# Minibinder substitutions against a bacterial 4-fold beta flower domain-containing protein

Target sequence: MTQYIYATSGQAVGFVRGRYIHSLHGAAIGQLHGTHVHRLSGQYVGELHDDQVVDKHLGNLGNIGNPGNPGNPGNPGNPGNRGNRGCPYPDVFQKLL

Starting binder sequence: MMKKLSKRQRRLARIMMKYQDSRIAMRAARALGLSEREYMDVLEAMAEAGGSRAEFERLLAAQ

All structures here are computed, so every effect on binding is a prediction rather than a measurement.

## Y39→F

Q: What happens when Y39, in the binder's helix 3, becomes phenylalanine?

A: The design ranks far worse than the start, which remains the running best. Y39 rests against target H36 and hydrogen-bonds to it, whereas the variant cannot be placed reliably on the target. Phenylalanine keeps the ring and lacks only the hydroxyl, so the hydrogen bond is probably the important loss.

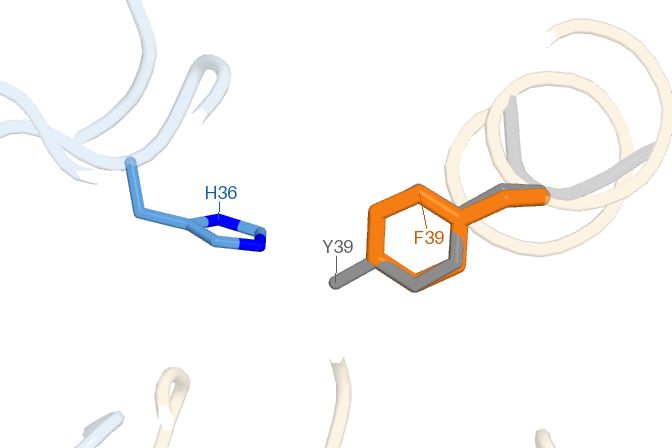
Y39→F overlaid on the earlier pose, with the old side chain in gray, the new one in orange and target H36 in blue. In every panel, a dashed line is a polar contact in that particular model; the description keeps to bonds found in a majority of the models.

## S22→A

Q: How does alanine fare in place of S22 in the binder's helix 2?

A: It ranks far worse, and serine stays. S22 sits against target H36 and L61, hydrogen-bonds to H38, and pairs its backbone with that of L61. The variant has no dependable binding position. Alanine could still make the backbone bond, which suggests that the serine hydroxyl is needed beside the target's histidines.

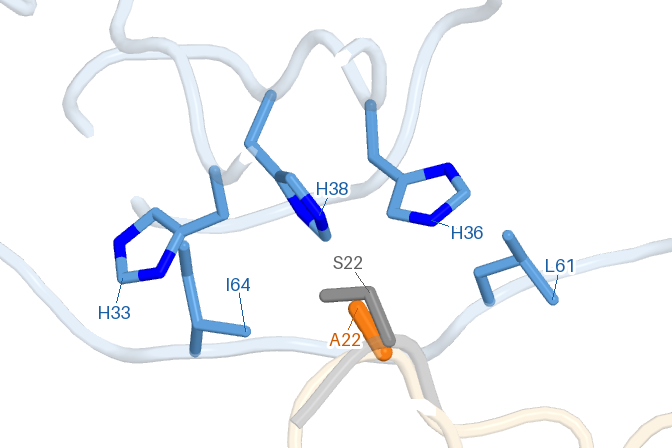
S22→A overlaid on the earlier pose, near target H36, H38 and L61.

## Q20→V

Q: Binder Q20 lies in the loop before helix 2. What does valine do there?

A: Q20→V ranks far worse and is dropped. Q20 bonds to target G62 backbone to backbone, and with valine the arrangement of the complex becomes uncertain. That contact alone does not explain the result, since valine has the same backbone groups. Its branching may disturb the loop, or the polar amide may be missed.

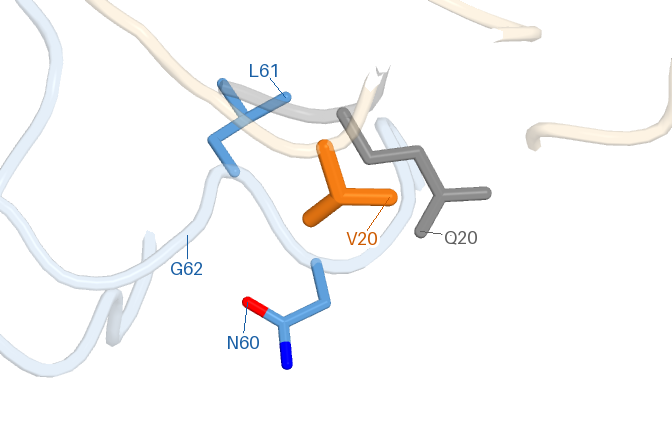
Q20→V on the earlier pose, beside target N60, L61 and G62.

## L43→I

Q: What follows from exchanging L43, in the binder's helix 3, for its isomer isoleucine?

A: This design ranks better and becomes the running best. L43 lay against target H36, while I43 meets target L58. Binder M46 also gains contact with L58, and binder Q20 now hydrogen-bonds to the backbone of target N60. Moving the side chain's branch point seems to reseat the binder, giving the exposed leucine some hydrophobic cover.

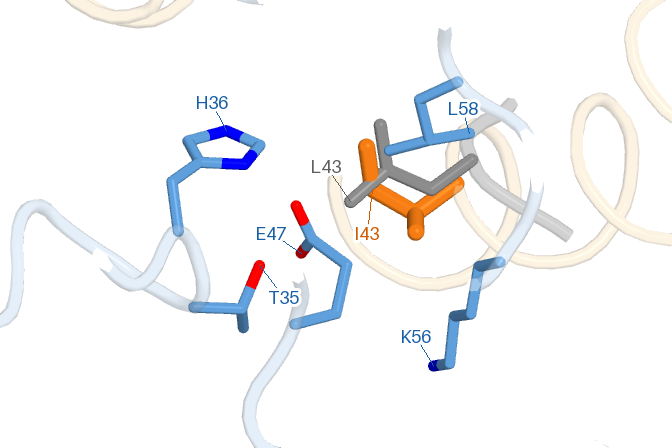
L43→I with target H36, K56 and L58.

## R23→Q and M40→W

Q: How does the binder respond to R23→Q in helix 2 together with M40→W in helix 3?

A: The pair ranks far worse, so neither is kept. R23 contacted target H33 and I64 and hydrogen-bonded to the N63 backbone, while M40 leaned on target T35. No trustworthy complex emerges afterward. Glutamine may be too short or tryptophan too bulky, but this design cannot separate the two.

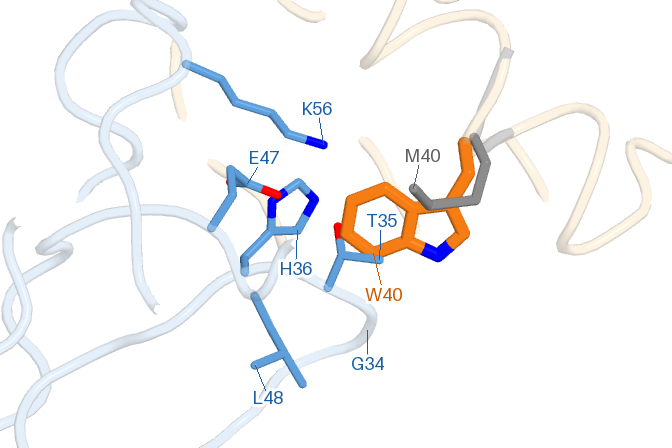
M40→W superimposed on the earlier pose, near target T35, H36 and K56.

## E44→D

Q: E44→D shortens an acidic side chain in the binder's helix 3. Where does it rank?

A: It ranks better, and D44 joins I43 in the running best. E44 formed a salt bridge with target K56 and a hydrogen bond with target Y89, and D44 retains only the salt bridge. No added contact accounts for the gain. Perhaps the shorter side chain gives up less freedom when it pairs with the lysine.

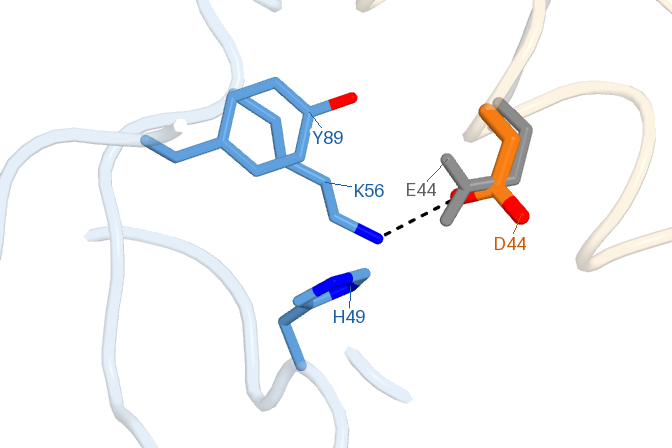
E44→D with target H49, K56 and Y89.

## G50→A

Q: What is the effect of alanine at G50, in the loop after the binder's helix 3?

A: The design ranks worse, so glycine remains. Either residue only grazes target H57, leaving the contacts with no explanation to offer. Glycine allows backbone angles that are unfavorable for alanine, and the turn may make use of that freedom.

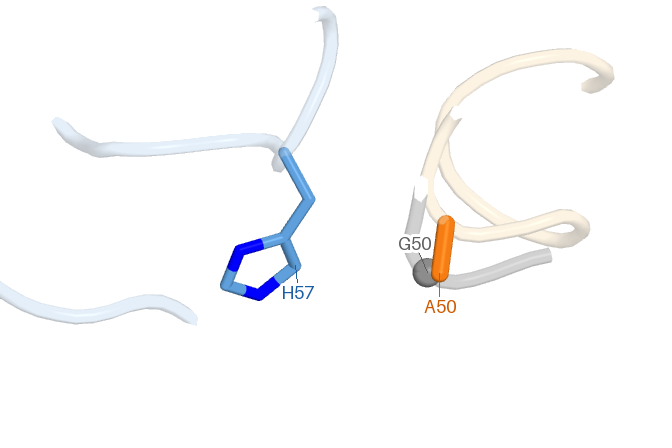
G50→A beside target H57.

## A47→Y

Q: Suppose A47, in the binder's helix 3, becomes tyrosine. How does the design compare?

A: It ranks far worse than the running best and is set aside. The A47 methyl group nestles against target K56 and Y89, but the tyrosine variant finds no reliable placement. The helix probably passes too close to the target here to fit an aromatic ring.

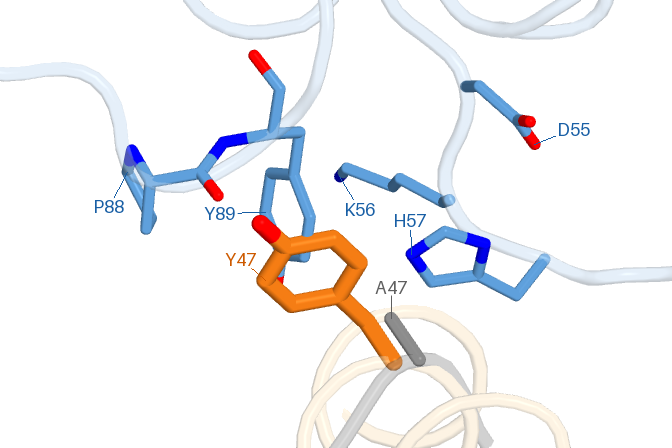
A47→Y overlaid on the earlier pose, among target K56, H57 and Y89.

## Q20→S

Q: How does serine, a smaller polar residue, do at binder loop position 20?

A: Q20→S ranks far worse, and glutamine is retained. In the running best, Q20 hydrogen-bonds to the backbone of target N60. S20 merely brushes target N60, L61 and G62. Serine can form hydrogen bonds too, but it seems to lack the reach for this one.

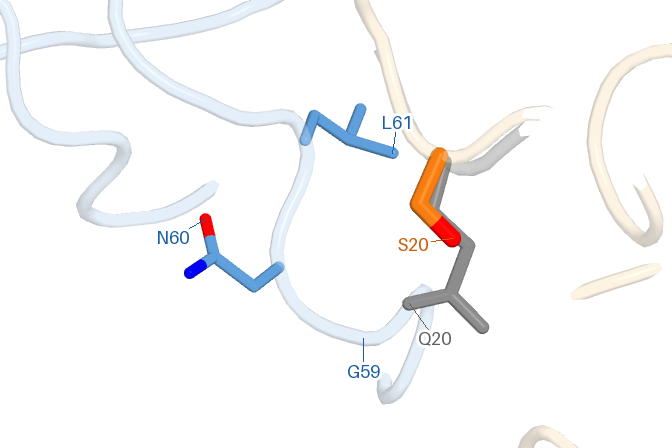
Q20→S with target G59, N60 and L61.

## M40→Q and M46→I

Q: What comes of replacing two methionines in the binder's helix 3, with M40→Q and M46→I?

A: The result ranks better, and both substitutions carry forward. M40 rested on target T35, whereas Q40 only skims T35 and K56. I46 keeps the contact M46 had with target L58, and binder I43 now reaches target H36 as well. A polar residue may suit the interface edge, and a less flexible hydrophobic one may suit L58, but neither substitution can be credited alone.

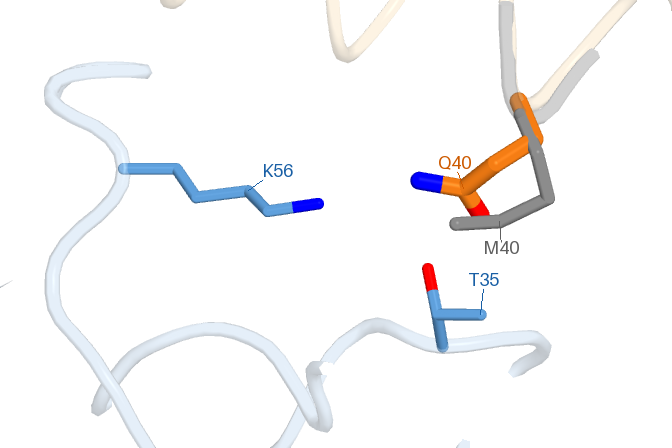
M40→Q beside target T35 and K56.

## M26→I and Q40→R

Q: Where does a binder with M26→I in helix 2 and Q40→R in helix 3 land?

A: It ranks far worse, leaving the running best unchanged. M26 spread across target H33, G34 and H36, while Q40 had only glancing contact with target T35 and K56. The variant's position is unresolved. Branched isoleucine may fit poorly where methionine lay, or arginine may be repelled by K56, and both could contribute.

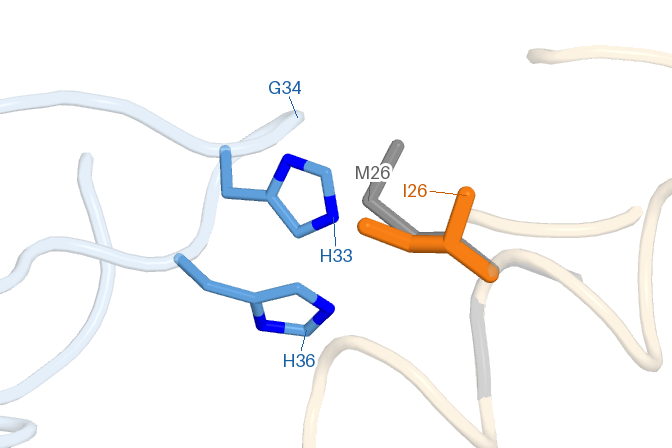
M26→I on the earlier pose, with target H33, G34 and H36.

## Q20→S in the Q40, I46 background

Q: With Q40 and I46 now in the binder, what does the loop substitution Q20→S do?

A: Again it ranks far worse and is discarded. Here Q20 hydrogen-bonds to the target backbone at L58 and N60, and the serine variant yields no convincing complex. The same outcome in two backgrounds strengthens the inference that glutamine's length and amide group matter.

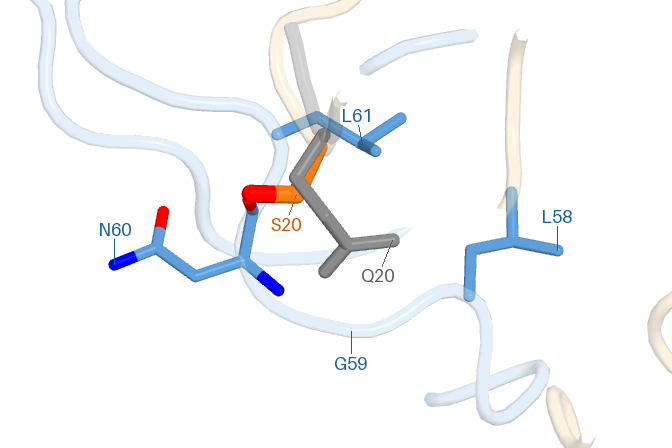
Q20→S superimposed on the earlier pose, along target L58 to L61.

## R23→L and A47→V

Q: R23→L in helix 2 and A47→V in helix 3 make the binder more hydrophobic. What results?

A: Together they rank far worse, and neither is adopted. R23 bonded to the backbone of target N63 and lay along I64, while A47 met target K56 and Y89. The new contacts are too uncertain to read. Leucine's side chain cannot hydrogen-bond, and valine may crowd the site as tyrosine seemed to, so either could be responsible.

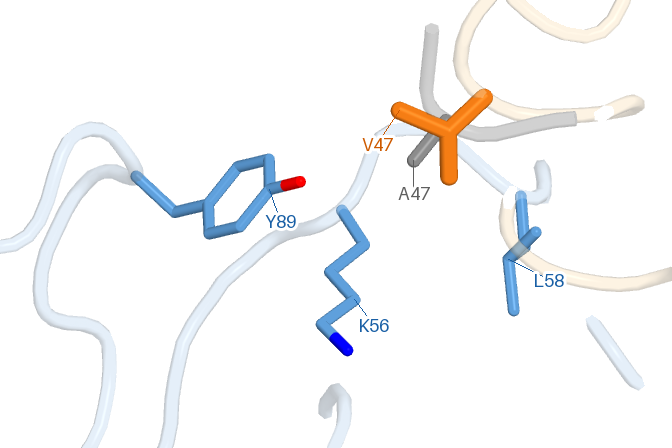
A47→V with target K56, L58 and Y89.

## R23→A and I43→L

Q: What if the binder takes R23→A in helix 2 while I43→L restores leucine in helix 3?

A: This design ranks far worse, so R23 and I43 stay. A23 loses arginine's contacts with target N63 and I64 and hardly reaches target H33. L43 contacts target H36 and L58 just as I43 did. Binder G51 gains a backbone bond with target H57, but binder Q20 loses its bonds to target L58 and N60. The missing arginine is a plausible cause, although leucine already ranked below isoleucine on its own.

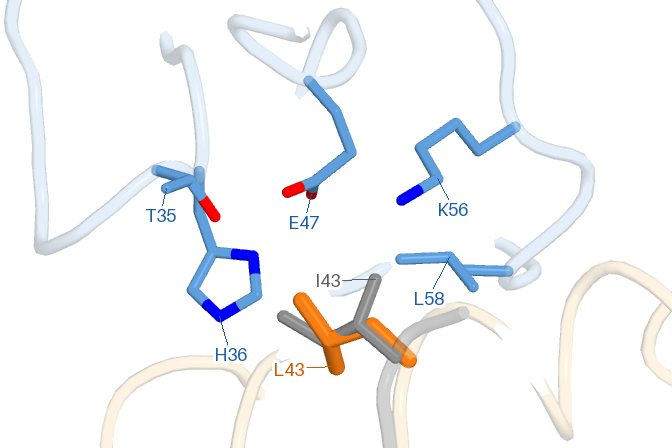
I43→L among target H36, K56 and L58.

## M26→N

Q: How does asparagine compare with M26 in the binder's helix 2?

A: M26→N ranks worse and is not kept. Methionine covered target H33, G34 and H36, while N26 reaches only H33. Binder R23 picks up contact with H33, but binder S22 and Y39 lose their packing against target L61 and H36, respectively. A short polar side chain apparently covers too little of this patch and loosens the neighboring contacts.

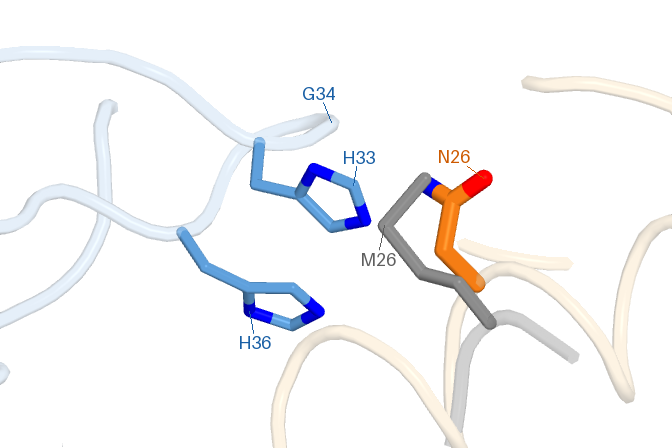
M26→N with target H33, G34 and H36.

## S22→D and M26→A

Q: S22→D and M26→A fall one turn apart in the binder's helix 2. How do they fare?

A: The combination ranks far worse, and the running best stands. S22 engaged target H36, H38 and L61, and M26 covered target H33, G34 and H36. With both replaced, no clear binding mode remains. Aspartate may bring too much bulk and charge to a snug site, and alanine may leave a gap, though their shares are unknown.

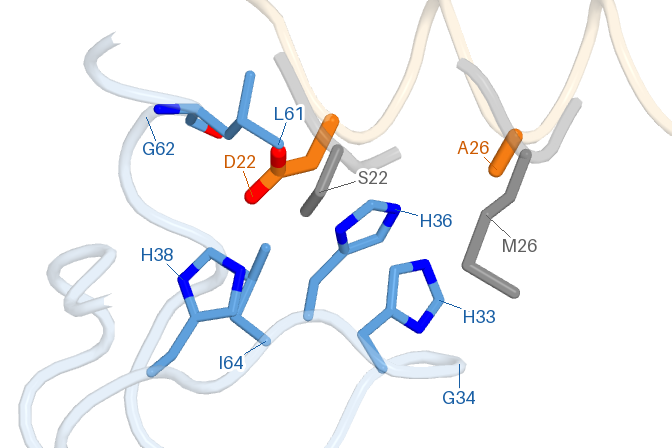
S22→D and M26→A on the earlier pose, near target H33, H36, H38 and L61.

## M26→Y and G51→T

Q: What happens with M26→Y in the binder's helix 2 and G51→T in the loop after helix 3?

A: The design ranks far worse, and both are dropped. Y26 still meets target H33 and G34 but misses H36. T51 presses against target L58, where G51 only grazed H57, and binder R23 gains contact with target H33. However, binder Q20 loses its bond to target N60, and binder S22 and I43 lose their packing against target L61 and H36, respectively. Either larger residue could be shifting the binder out of place.

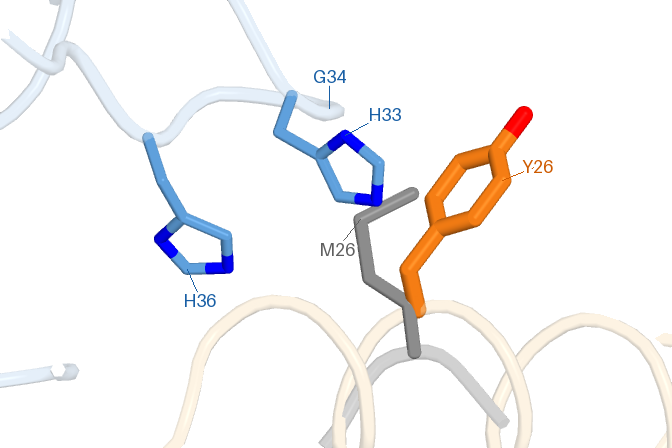
M26→Y beside target H33, G34 and H36.

## Q20→P

Q: How does the design rank with proline replacing Q20 in the binder's loop?

A: It ranks far worse, so Q20 is kept. Glutamine's hydrogen bonds to the backbone of target L58 and N60 give way to faint contact with N60, L61 and G62. Proline has neither a polar side chain nor a backbone NH to donate a bond, and its ring may also distort the loop.

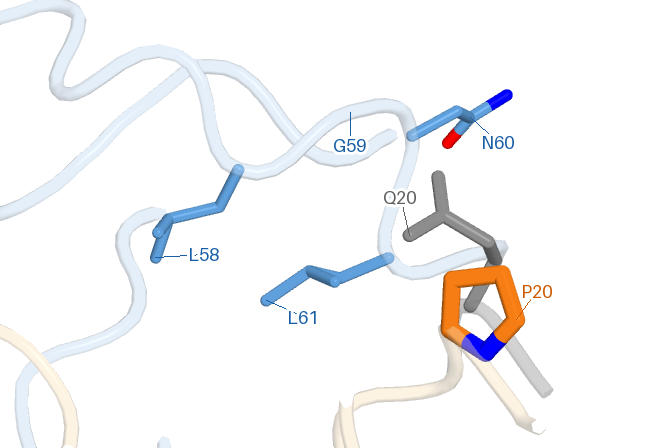
Q20→P with target L58, G59, N60 and L61.

## Q20→P and G50→E

Q: What is the outcome when Q20→P is paired with G50→E, changing two binder loops at once?

A: The pair ranks far worse and is not carried forward. Q20 bonded to the backbone of target L58 and N60, and G50 lay at the fringe of target H57. The variant cannot be positioned with any certainty. Proline alone already causes a large drop, so this says little about glutamate at position 50.

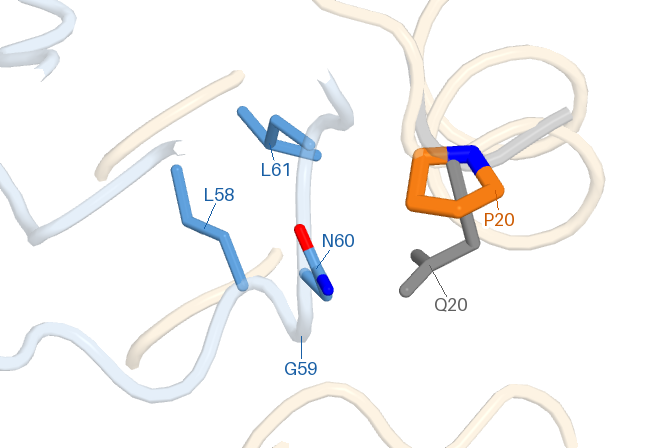
Q20→P overlaid on the earlier pose, along target L58 to L61.

## M40→Q, L43→I, E44→D and M46→I together

The best design overall carries these four substitutions, all in helix 3. It ranks far better than the start, and its interface is predicted with confidence.

Final binder sequence: MMKKLSKRQRRLARIMMKYQDSRIAMRAARALGLSEREYQDVIDAIAEAGGSRAEFERLLAAQ

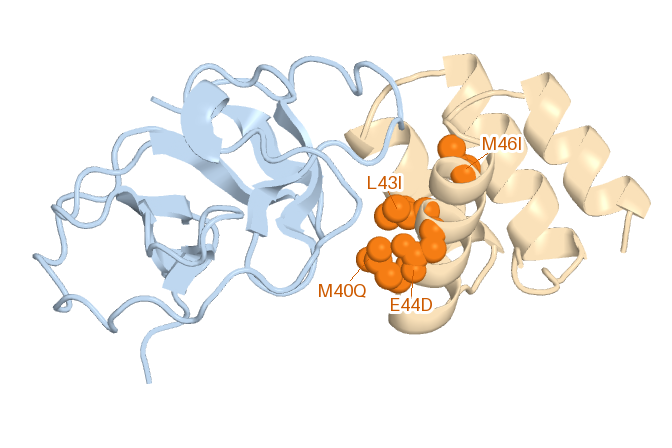
The whole final complex, with the target in pale blue, the binder in pale orange and side chains that differ from the start as orange spheres.

## What this target wants from a binder

The predictions favor a close fit around target H33, H36 and H38. The binder provides it with a small hydroxyl side chain at S22, a long, flexible hydrophobic one at M26, and a ring bearing a hydroxyl at Y39. Along the target loop from L58 to I64, they favor long hydrogen-bond donors that can reach the backbone, namely binder Q20 and R23, although R23 is only ever changed alongside another residue.

On helix 3, the preferred binder has I43 and I46 against target L58, a short acidic D44 paired with target K56, and a small A47 beside target K56 and Y89. Binder Q40 sits at the edge, and its effect cannot be separated from that of I46.

The predictions argue against removing the hydroxyl at binder position 22 or 39, replacing Q20 with valine, serine or proline, putting a short polar residue at 26, or adding a bulky ring at 47. They also favor glycine over alanine at 50, even though that position makes almost no contact with the target.